The target was a bacterial antibiotic biosynthesis monooxygenase.

Target sequence: MEREVIAIWKVRASETERVLGLLPALAAQTRGEEGNIFYSVYRSETDPNEFILHECYADEHAADAHRKSDHYQNIVVAEIIPHLESRTVTVVKKLL

Starting minibinder sequence: NEEDEEPTEEEVEELEAEVEALVEEVKAVVERIPNPLTRAVMRNLVNAYSALFLRRAREGTLRKRREALRLLRDALEASQALALEIIQ

The two are predicted to dock like this:
């Protein structure tokens, strides 16, 4: 079963420019994963420090491989998460 | 354009040349970023992901090589747009 995820990142304002710089590399490497179906990053038009990630993986194994990947560990865990004011992650199922 | 078509070797080589030129263009733009910490971070990232995807572009099937080059081009275009926005 596909694993679809919506994440919301609120970045500390002083770190947003740096986090923005990391997103192209993160997206490219995630989209390069065999099990990634899509990976989209959105920036809020009303809060410039807020980002929404919409991701889909072929199955739970592929989603787990994403979380264990070098780019996830080196970019998301090491360089982004410490600068977030808040982070939510919701596993979703397409209803309509 | 993400087509099901099998690329030719010539098409992949042309795309690689285009992307290699874009790497150098984006590197030059990144060096214009005023903030030295932001500049260093983006420089290191552009260098690292370019090396990764260019290595992938020299291996595997023509489809896999084209995919690596398209991902690199997308990342480079995004990095360039972001750098130019920061410079403004």
């Amino acid at each position: 079963m596909e694993r679809e995820v919506i994440a919301i990142w609120k970045v500390r304002a002083s770190e947003t420019e740096r986090v923005l710089g990391l997103l192209p590399a993160l997206a490219a490497q995630t989209r390069g994963e065999e099990g990634n179906i899509f990976y989209s990053v959105y920036r809020s038009e009303t809060d410039p420090n807020e980002f929404i990630l919409h991701e889909c993986y072929a199955d739970e194994h592929a989603a787990d491989a994403h979380r264990k990947s070098d780019h996830y560990q080196n970019i998301v865990v090491a360089e982004i998460i410490p600068h977030l004011e808040s982070r939510t992650v919701t596993v979703v199922k397409k209803l309509l | 354009n993400e087509e099901d078509e099998e690329p030719t070797e010539e098409e992949v080589e042309e795309l690689e040349a285009e992307v290699e030129a874009l790497v150098e263009e984006v590197k030059a733009v990144v060096e214009r970023i005023p903030n030295p910490l932001t500049r260093a971070v983006m420089r290191n990232l552009v260098n690292a992901y370019s090396a990764l995807f260019l290595r992938r572009a020299r291996e595997g099937t023509l489809r896999k090589r084209r995919e690596a080059l398209r991902l690199l081009r997308d990342a480079l275009e995004a990095s360039q747009a972001l750098a130019l926005e920061i410079i403004q």

All structures and binding outcomes here were predicted by computation rather than measured.

## Mutant 1: position 82

Tryptophan in place of the binder's Leu82 ranked lower than the starting design. From helix 3, leucine had rested against target Leu20, whereas the mutant could not be placed reliably on the target. The large indole may have been hard to accommodate.

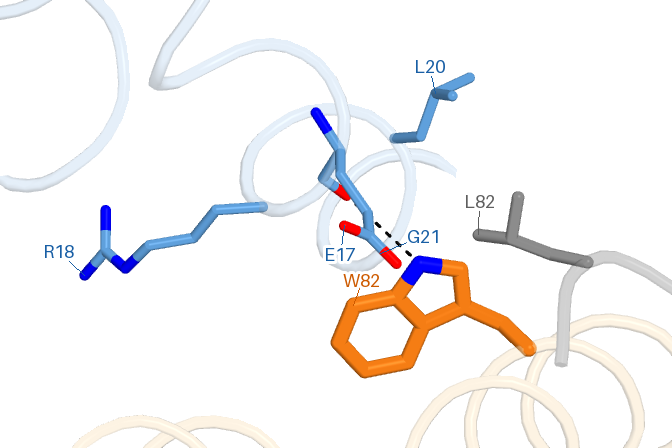
Tryptophan (orange, new) in place of Leu82 (gray, old), with target Glu17, Arg18, Leu20 and Gly21 in blue. Here and below, any dashes link polar atoms that lie close in one sampled model; the description keeps to bonds found in a majority of the models.

## Mutant 2: position 75

Leucine in place of Ala75, on helix 3, was predicted to impair binding. Alanine had only grazed target Pro24 and Ala28, and with leucine no dependable complex emerged, suggesting little spare room there.

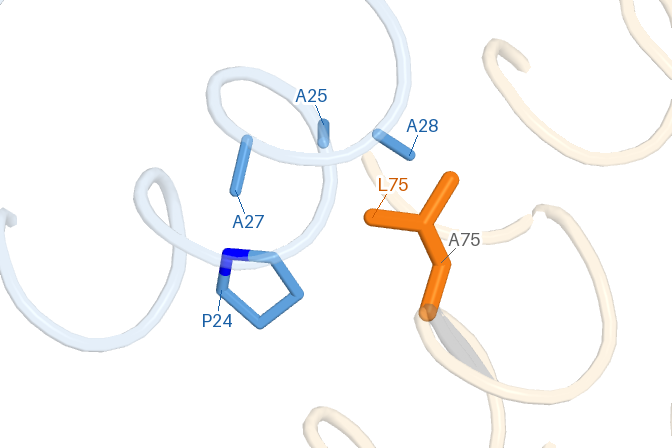
Leucine in place of Ala75, overlaid on the earlier pose, with target Pro24, Ala25, Ala27 and Ala28.

## Mutant 3: positions 52 and 79

Tryptophan in place of Leu52 and methionine in place of Ser79 together underperformed in silico. Leu52 on helix 2 had lain against target Gln29, and Ser79 on helix 3 had brushed target Pro24. The binder's placement became uncertain, and either larger side chain could have been responsible.

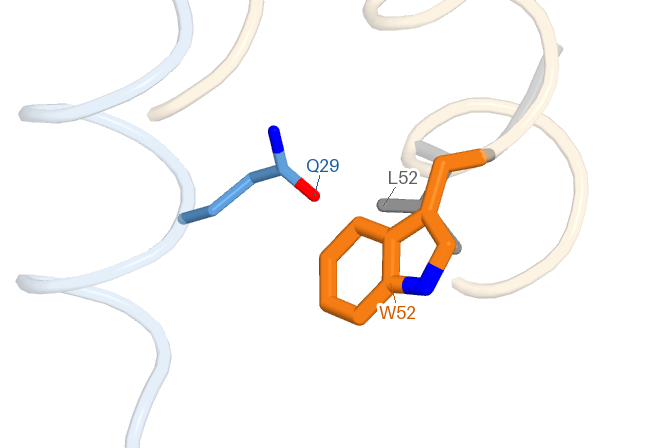
Tryptophan in place of Leu52, overlaid on the earlier pose, with target Gln29.

## Mutant 4: position 53

Asparagine in place of Phe53 came out behind in the prediction. The ring on helix 2 had covered target Ala28 and Gln29. The mutant had no well-defined bound arrangement, perhaps because a small polar amide could not replace that broad nonpolar surface.

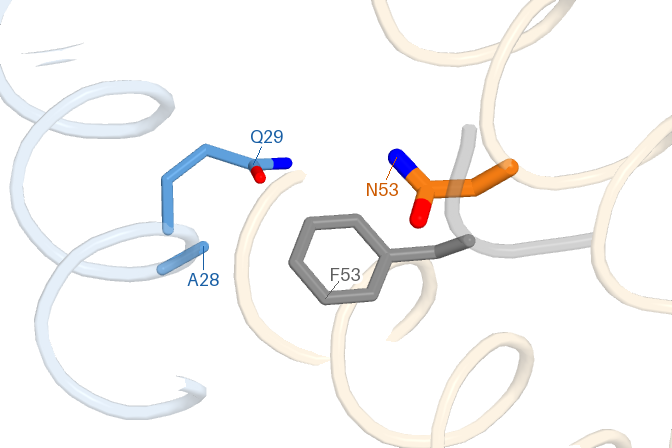
Asparagine in place of Phe53, with target Ala28 and Gln29.

## Mutant 5: position 45

Glutamine in place of Leu45 ranked far higher than the starting design, and this mutant became the current lead. Leucine on helix 2 had contacted target Leu22, while glutamine met both Leu22 and Ala25. The added contact may have mattered less than removing leucine's branched, nonpolar bulk.

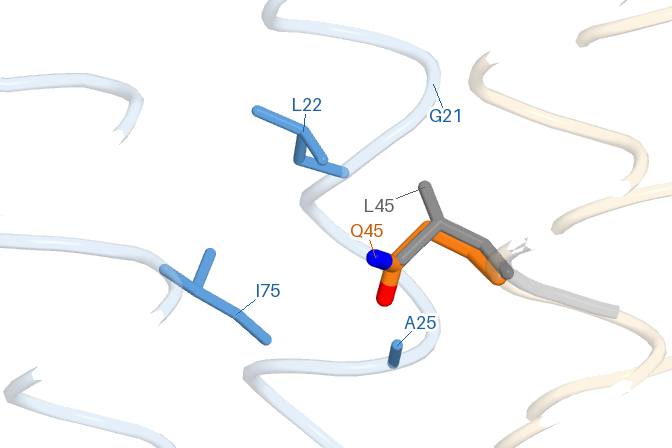
Glutamine in place of Leu45, with target Gly21, Leu22, Ala25 and Ile75.

## Mutant 6: position 86

With valine in place of Ile86, the binder ranked lower than the current lead. Both side chains, near the end of helix 3, sat against target Glu17, so the contacts did not explain the decline.

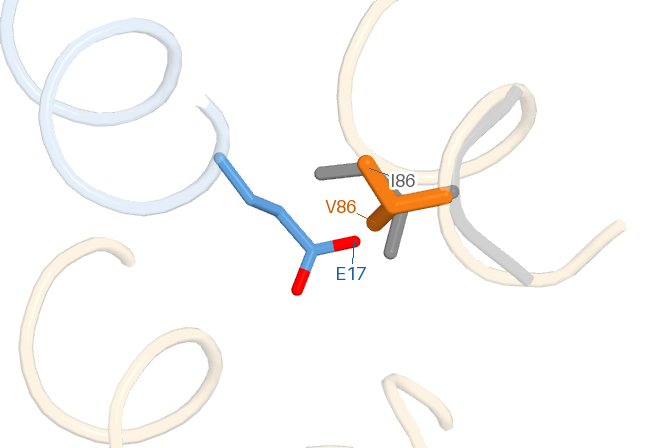
Valine in place of Ile86, with target Glu17.

## Mutant 7: position 42

Arginine in place of Met42 was predicted to be severely damaging. Methionine on helix 2 had lain over target Gly21, and the mutant gave no reliable complex. Glycine leaves a shallow hollow on a helix, where burying a charge would probably be costly.

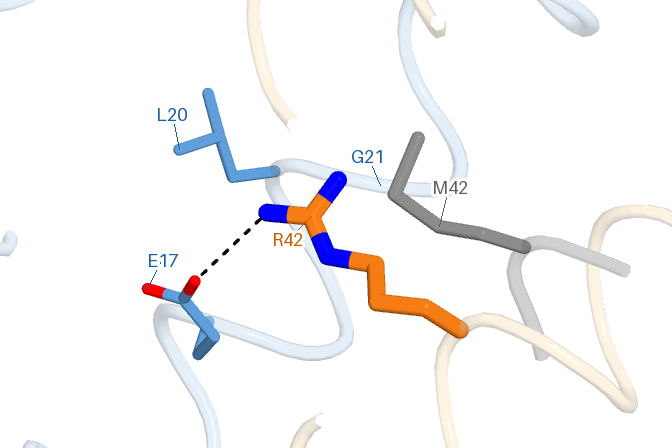
Arginine in place of Met42, with target Glu17, Leu20 and Gly21.

## Mutant 8: position 82

Glutamate in place of Leu82 came out far behind in the prediction. In the current lead, leucine touched target Leu20 and Pro24, but with glutamate the binder's position was unresolved. A carboxylate likely suited this nonpolar patch poorly.

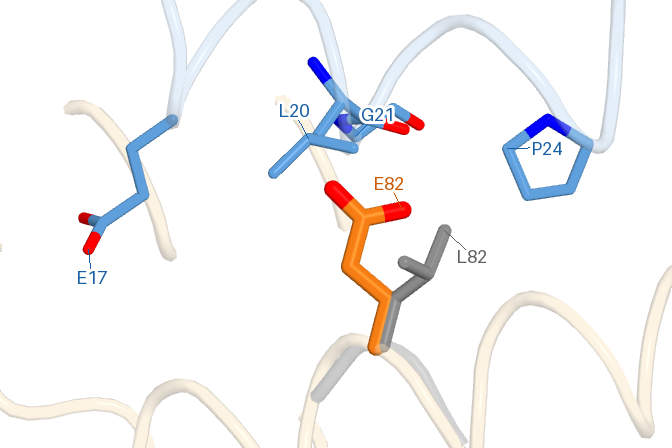
Glutamate in place of Leu82, overlaid on the earlier pose, with target Glu17, Leu20, Gly21 and Pro24.

## Mutant 9: position 82

Phenylalanine in place of Leu82 was predicted to be tolerated, ranking about level, and was not carried forward. The ring kept the contacts with target Leu20 and Pro24, consistent with a need for a moderately sized hydrophobic group. Elsewhere, gains and losses may have balanced: binder Val41 reached target Gly21, for example, while binder Leu52 left target Gln29.

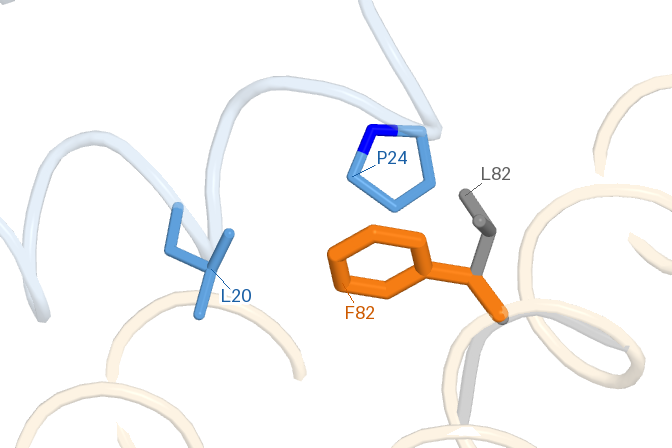
Phenylalanine in place of Leu82, with the old binder overlaid on the new pose beside target Leu20 and Pro24.

## Mutant 10: positions 53 and 71

Asparagine in place of Phe53, paired with threonine in place of Leu71, ranked far lower. Phe53 had met target Ala28 and Gln29, and Leu71 on helix 3 had met target Arg31. Neither replacement held a consistent contact. The binder shifted, its Leu52 and Ser79 losing contact while its Asn35 and Leu37 reached target Glu17 and Arg18, respectively.

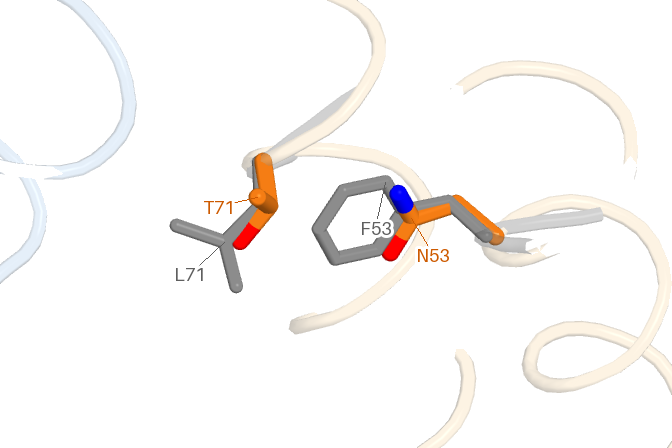
Asparagine in place of Phe53 and threonine in place of Leu71, with the old binder overlaid on the new pose.

## Mutant 11: position 71

On its own, threonine in place of Leu71 was predicted to impair binding sharply. Leucine had leaned on target Arg31, whereas threonine touched target Ala28. The shorter side chain probably could not reach the nonpolar stretch of the arginine.

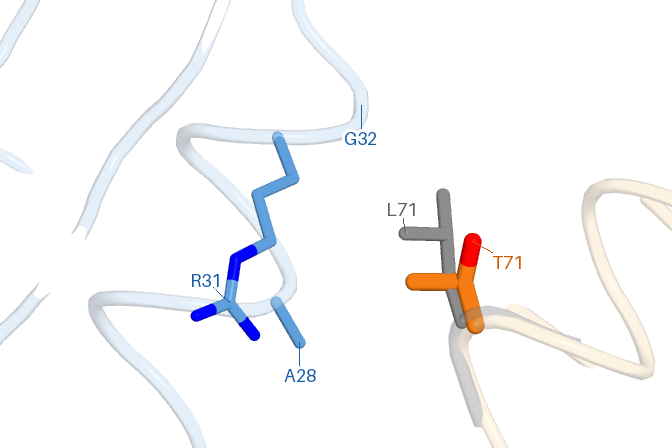
Threonine in place of Leu71, with target Ala28, Arg31 and Gly32.

## Mutant 12: positions 49 and 67

Valine in place of Tyr49 and lysine in place of Glu67 together outperformed the current lead in silico, and both were carried forward. Valine on helix 2 kept tyrosine's contact with target Ala25 using less bulk. Lysine on helix 3 skimmed target Arg31, where glutamate had made no lasting contact. These small differences did not clearly explain the gain, and neither substitution was tested alone.

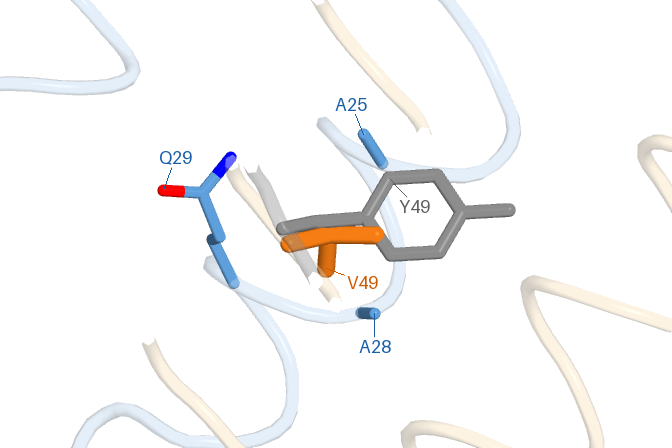
Valine in place of Tyr49, with target Ala25, Ala28 and Gln29.

## Mutant 13: positions 49 and 52

Tyrosine in place of Val49, together with arginine in place of Leu52, came out far behind in the prediction. Position 49 still touched target Ala25, and arginine kept the contact with target Gln29 while adding a hydrogen bond to it. The contacts therefore did not account for the drop, which could not be assigned to either substitution.

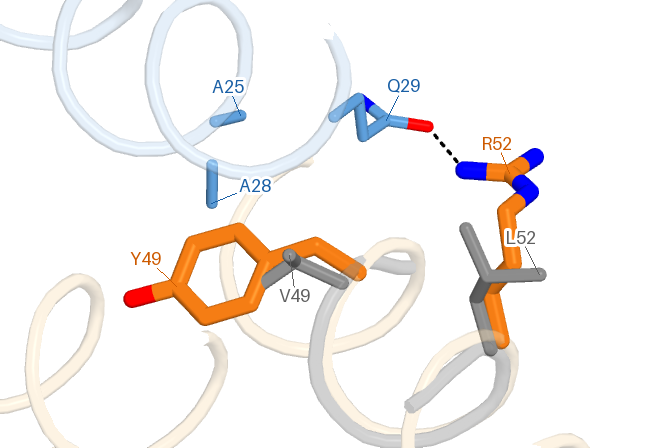
Tyrosine in place of Val49 and arginine in place of Leu52, with target Ala25, Ala28 and Gln29.

## Mutant 14: position 71

Lysine in place of Leu71 underperformed badly in silico. Leucine had rested on target Arg31, and the mutant could not be positioned with any certainty. Lysine had the length that threonine lacked, but its positive charge may have repelled the arginine.

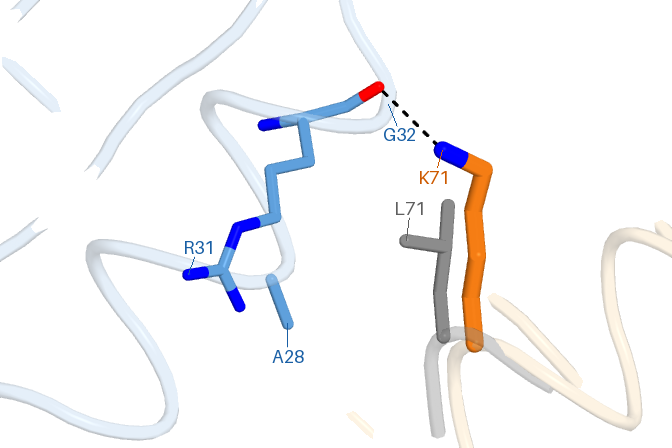
Lysine in place of Leu71, with target Ala28, Arg31 and Gly32.

## Mutant 15: position 42

Phenylalanine in place of Met42 was predicted to improve binding and joined the current lead. Methionine had contacted target Gly21, while the ring covered both Gly21 and Leu20. Binder Val41 also gained contact with target Gly21, and binder Ala75 with target Pro24. A flat, uncharged ring plausibly fitted the hollow over the glycine.

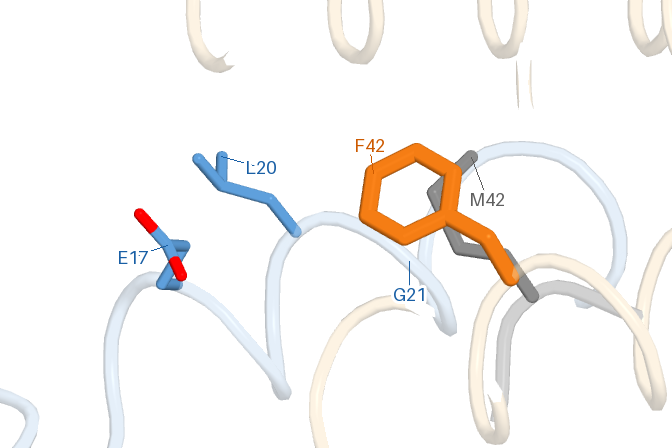
Phenylalanine in place of Met42, with target Glu17, Leu20 and Gly21.

## Mutant 16: position 45

Alanine in place of Gln45 ranked about level with the current lead and was not kept. Glutamine had sat against target Leu22 and Ala25, whereas alanine only brushed target Gly21 and Ala25. This suggested that the earlier gain owed more to losing leucine than to glutamine's own contacts.

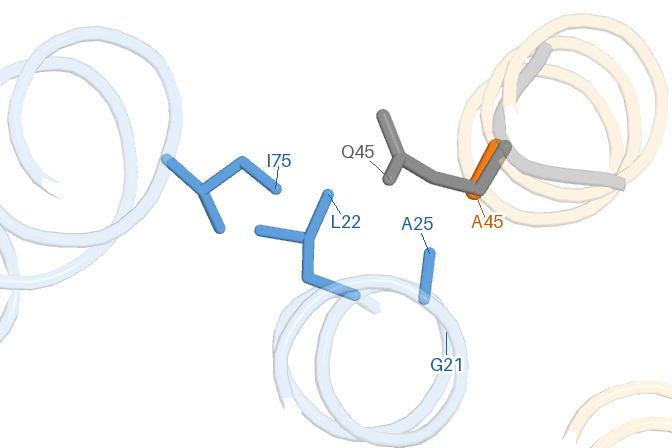
Alanine in place of Gln45, with target Gly21, Leu22, Ala25 and Ile75.

## The final design and the target's preferences

Mutant 15 was the best overall, ranking far higher than the start with a confidently predicted interface. It differed from the start by carrying Phe42, Gln45, Val49 and Lys67.

Final sequence: NEEDEEPTEEEVEELEAEVEALVEEVKAVVERIPNPLTRAVFRNQVNAVSALFLRRAREGTLRKRRKALRLLRDALEASQALALEIIQ

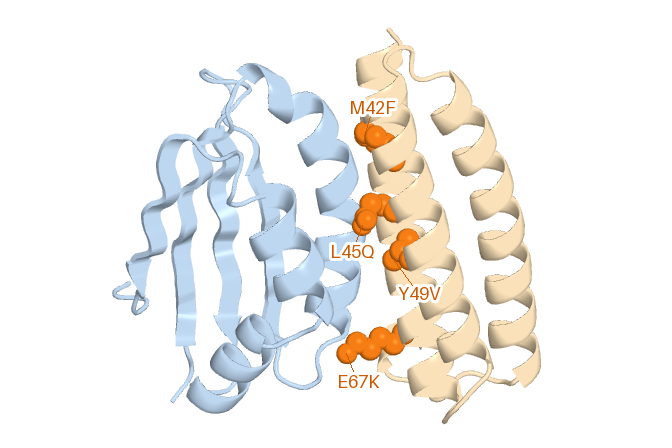
The final complex, with the target pale blue, the binder pale orange and side chains that differ from the start as orange spheres.

The predictions favored a largely nonpolar face on binder helices 2 and 3, laid along the target's helical stretch from Glu17 to Arg31. At one end, binder Thr38 hydrogen-bonded to target Glu17, beside which isoleucine was preferred to valine at binder position 86. In the middle, the favored binder residues were phenylalanine at 42, over target Leu20 and Gly21, and leucine or phenylalanine at 82, against target Leu20 and Pro24. At the other end, they were Phe53 on target Ala28 and Gln29, and Leu71 on target Arg31.

Less bulky side chains appeared to suit the binder positions facing target Pro24 and Ala25: glutamine or alanine at 45, alanine at 75, and possibly valine at 49, which arrived together with Lys67. The predictions argued against arginine at 42, glutamate or tryptophan at 82, leucine at 45 or 75, asparagine at 53, and threonine or lysine at 71. Keeping Leu52 also looked prudent, although its replacements were tested only alongside other substitutions.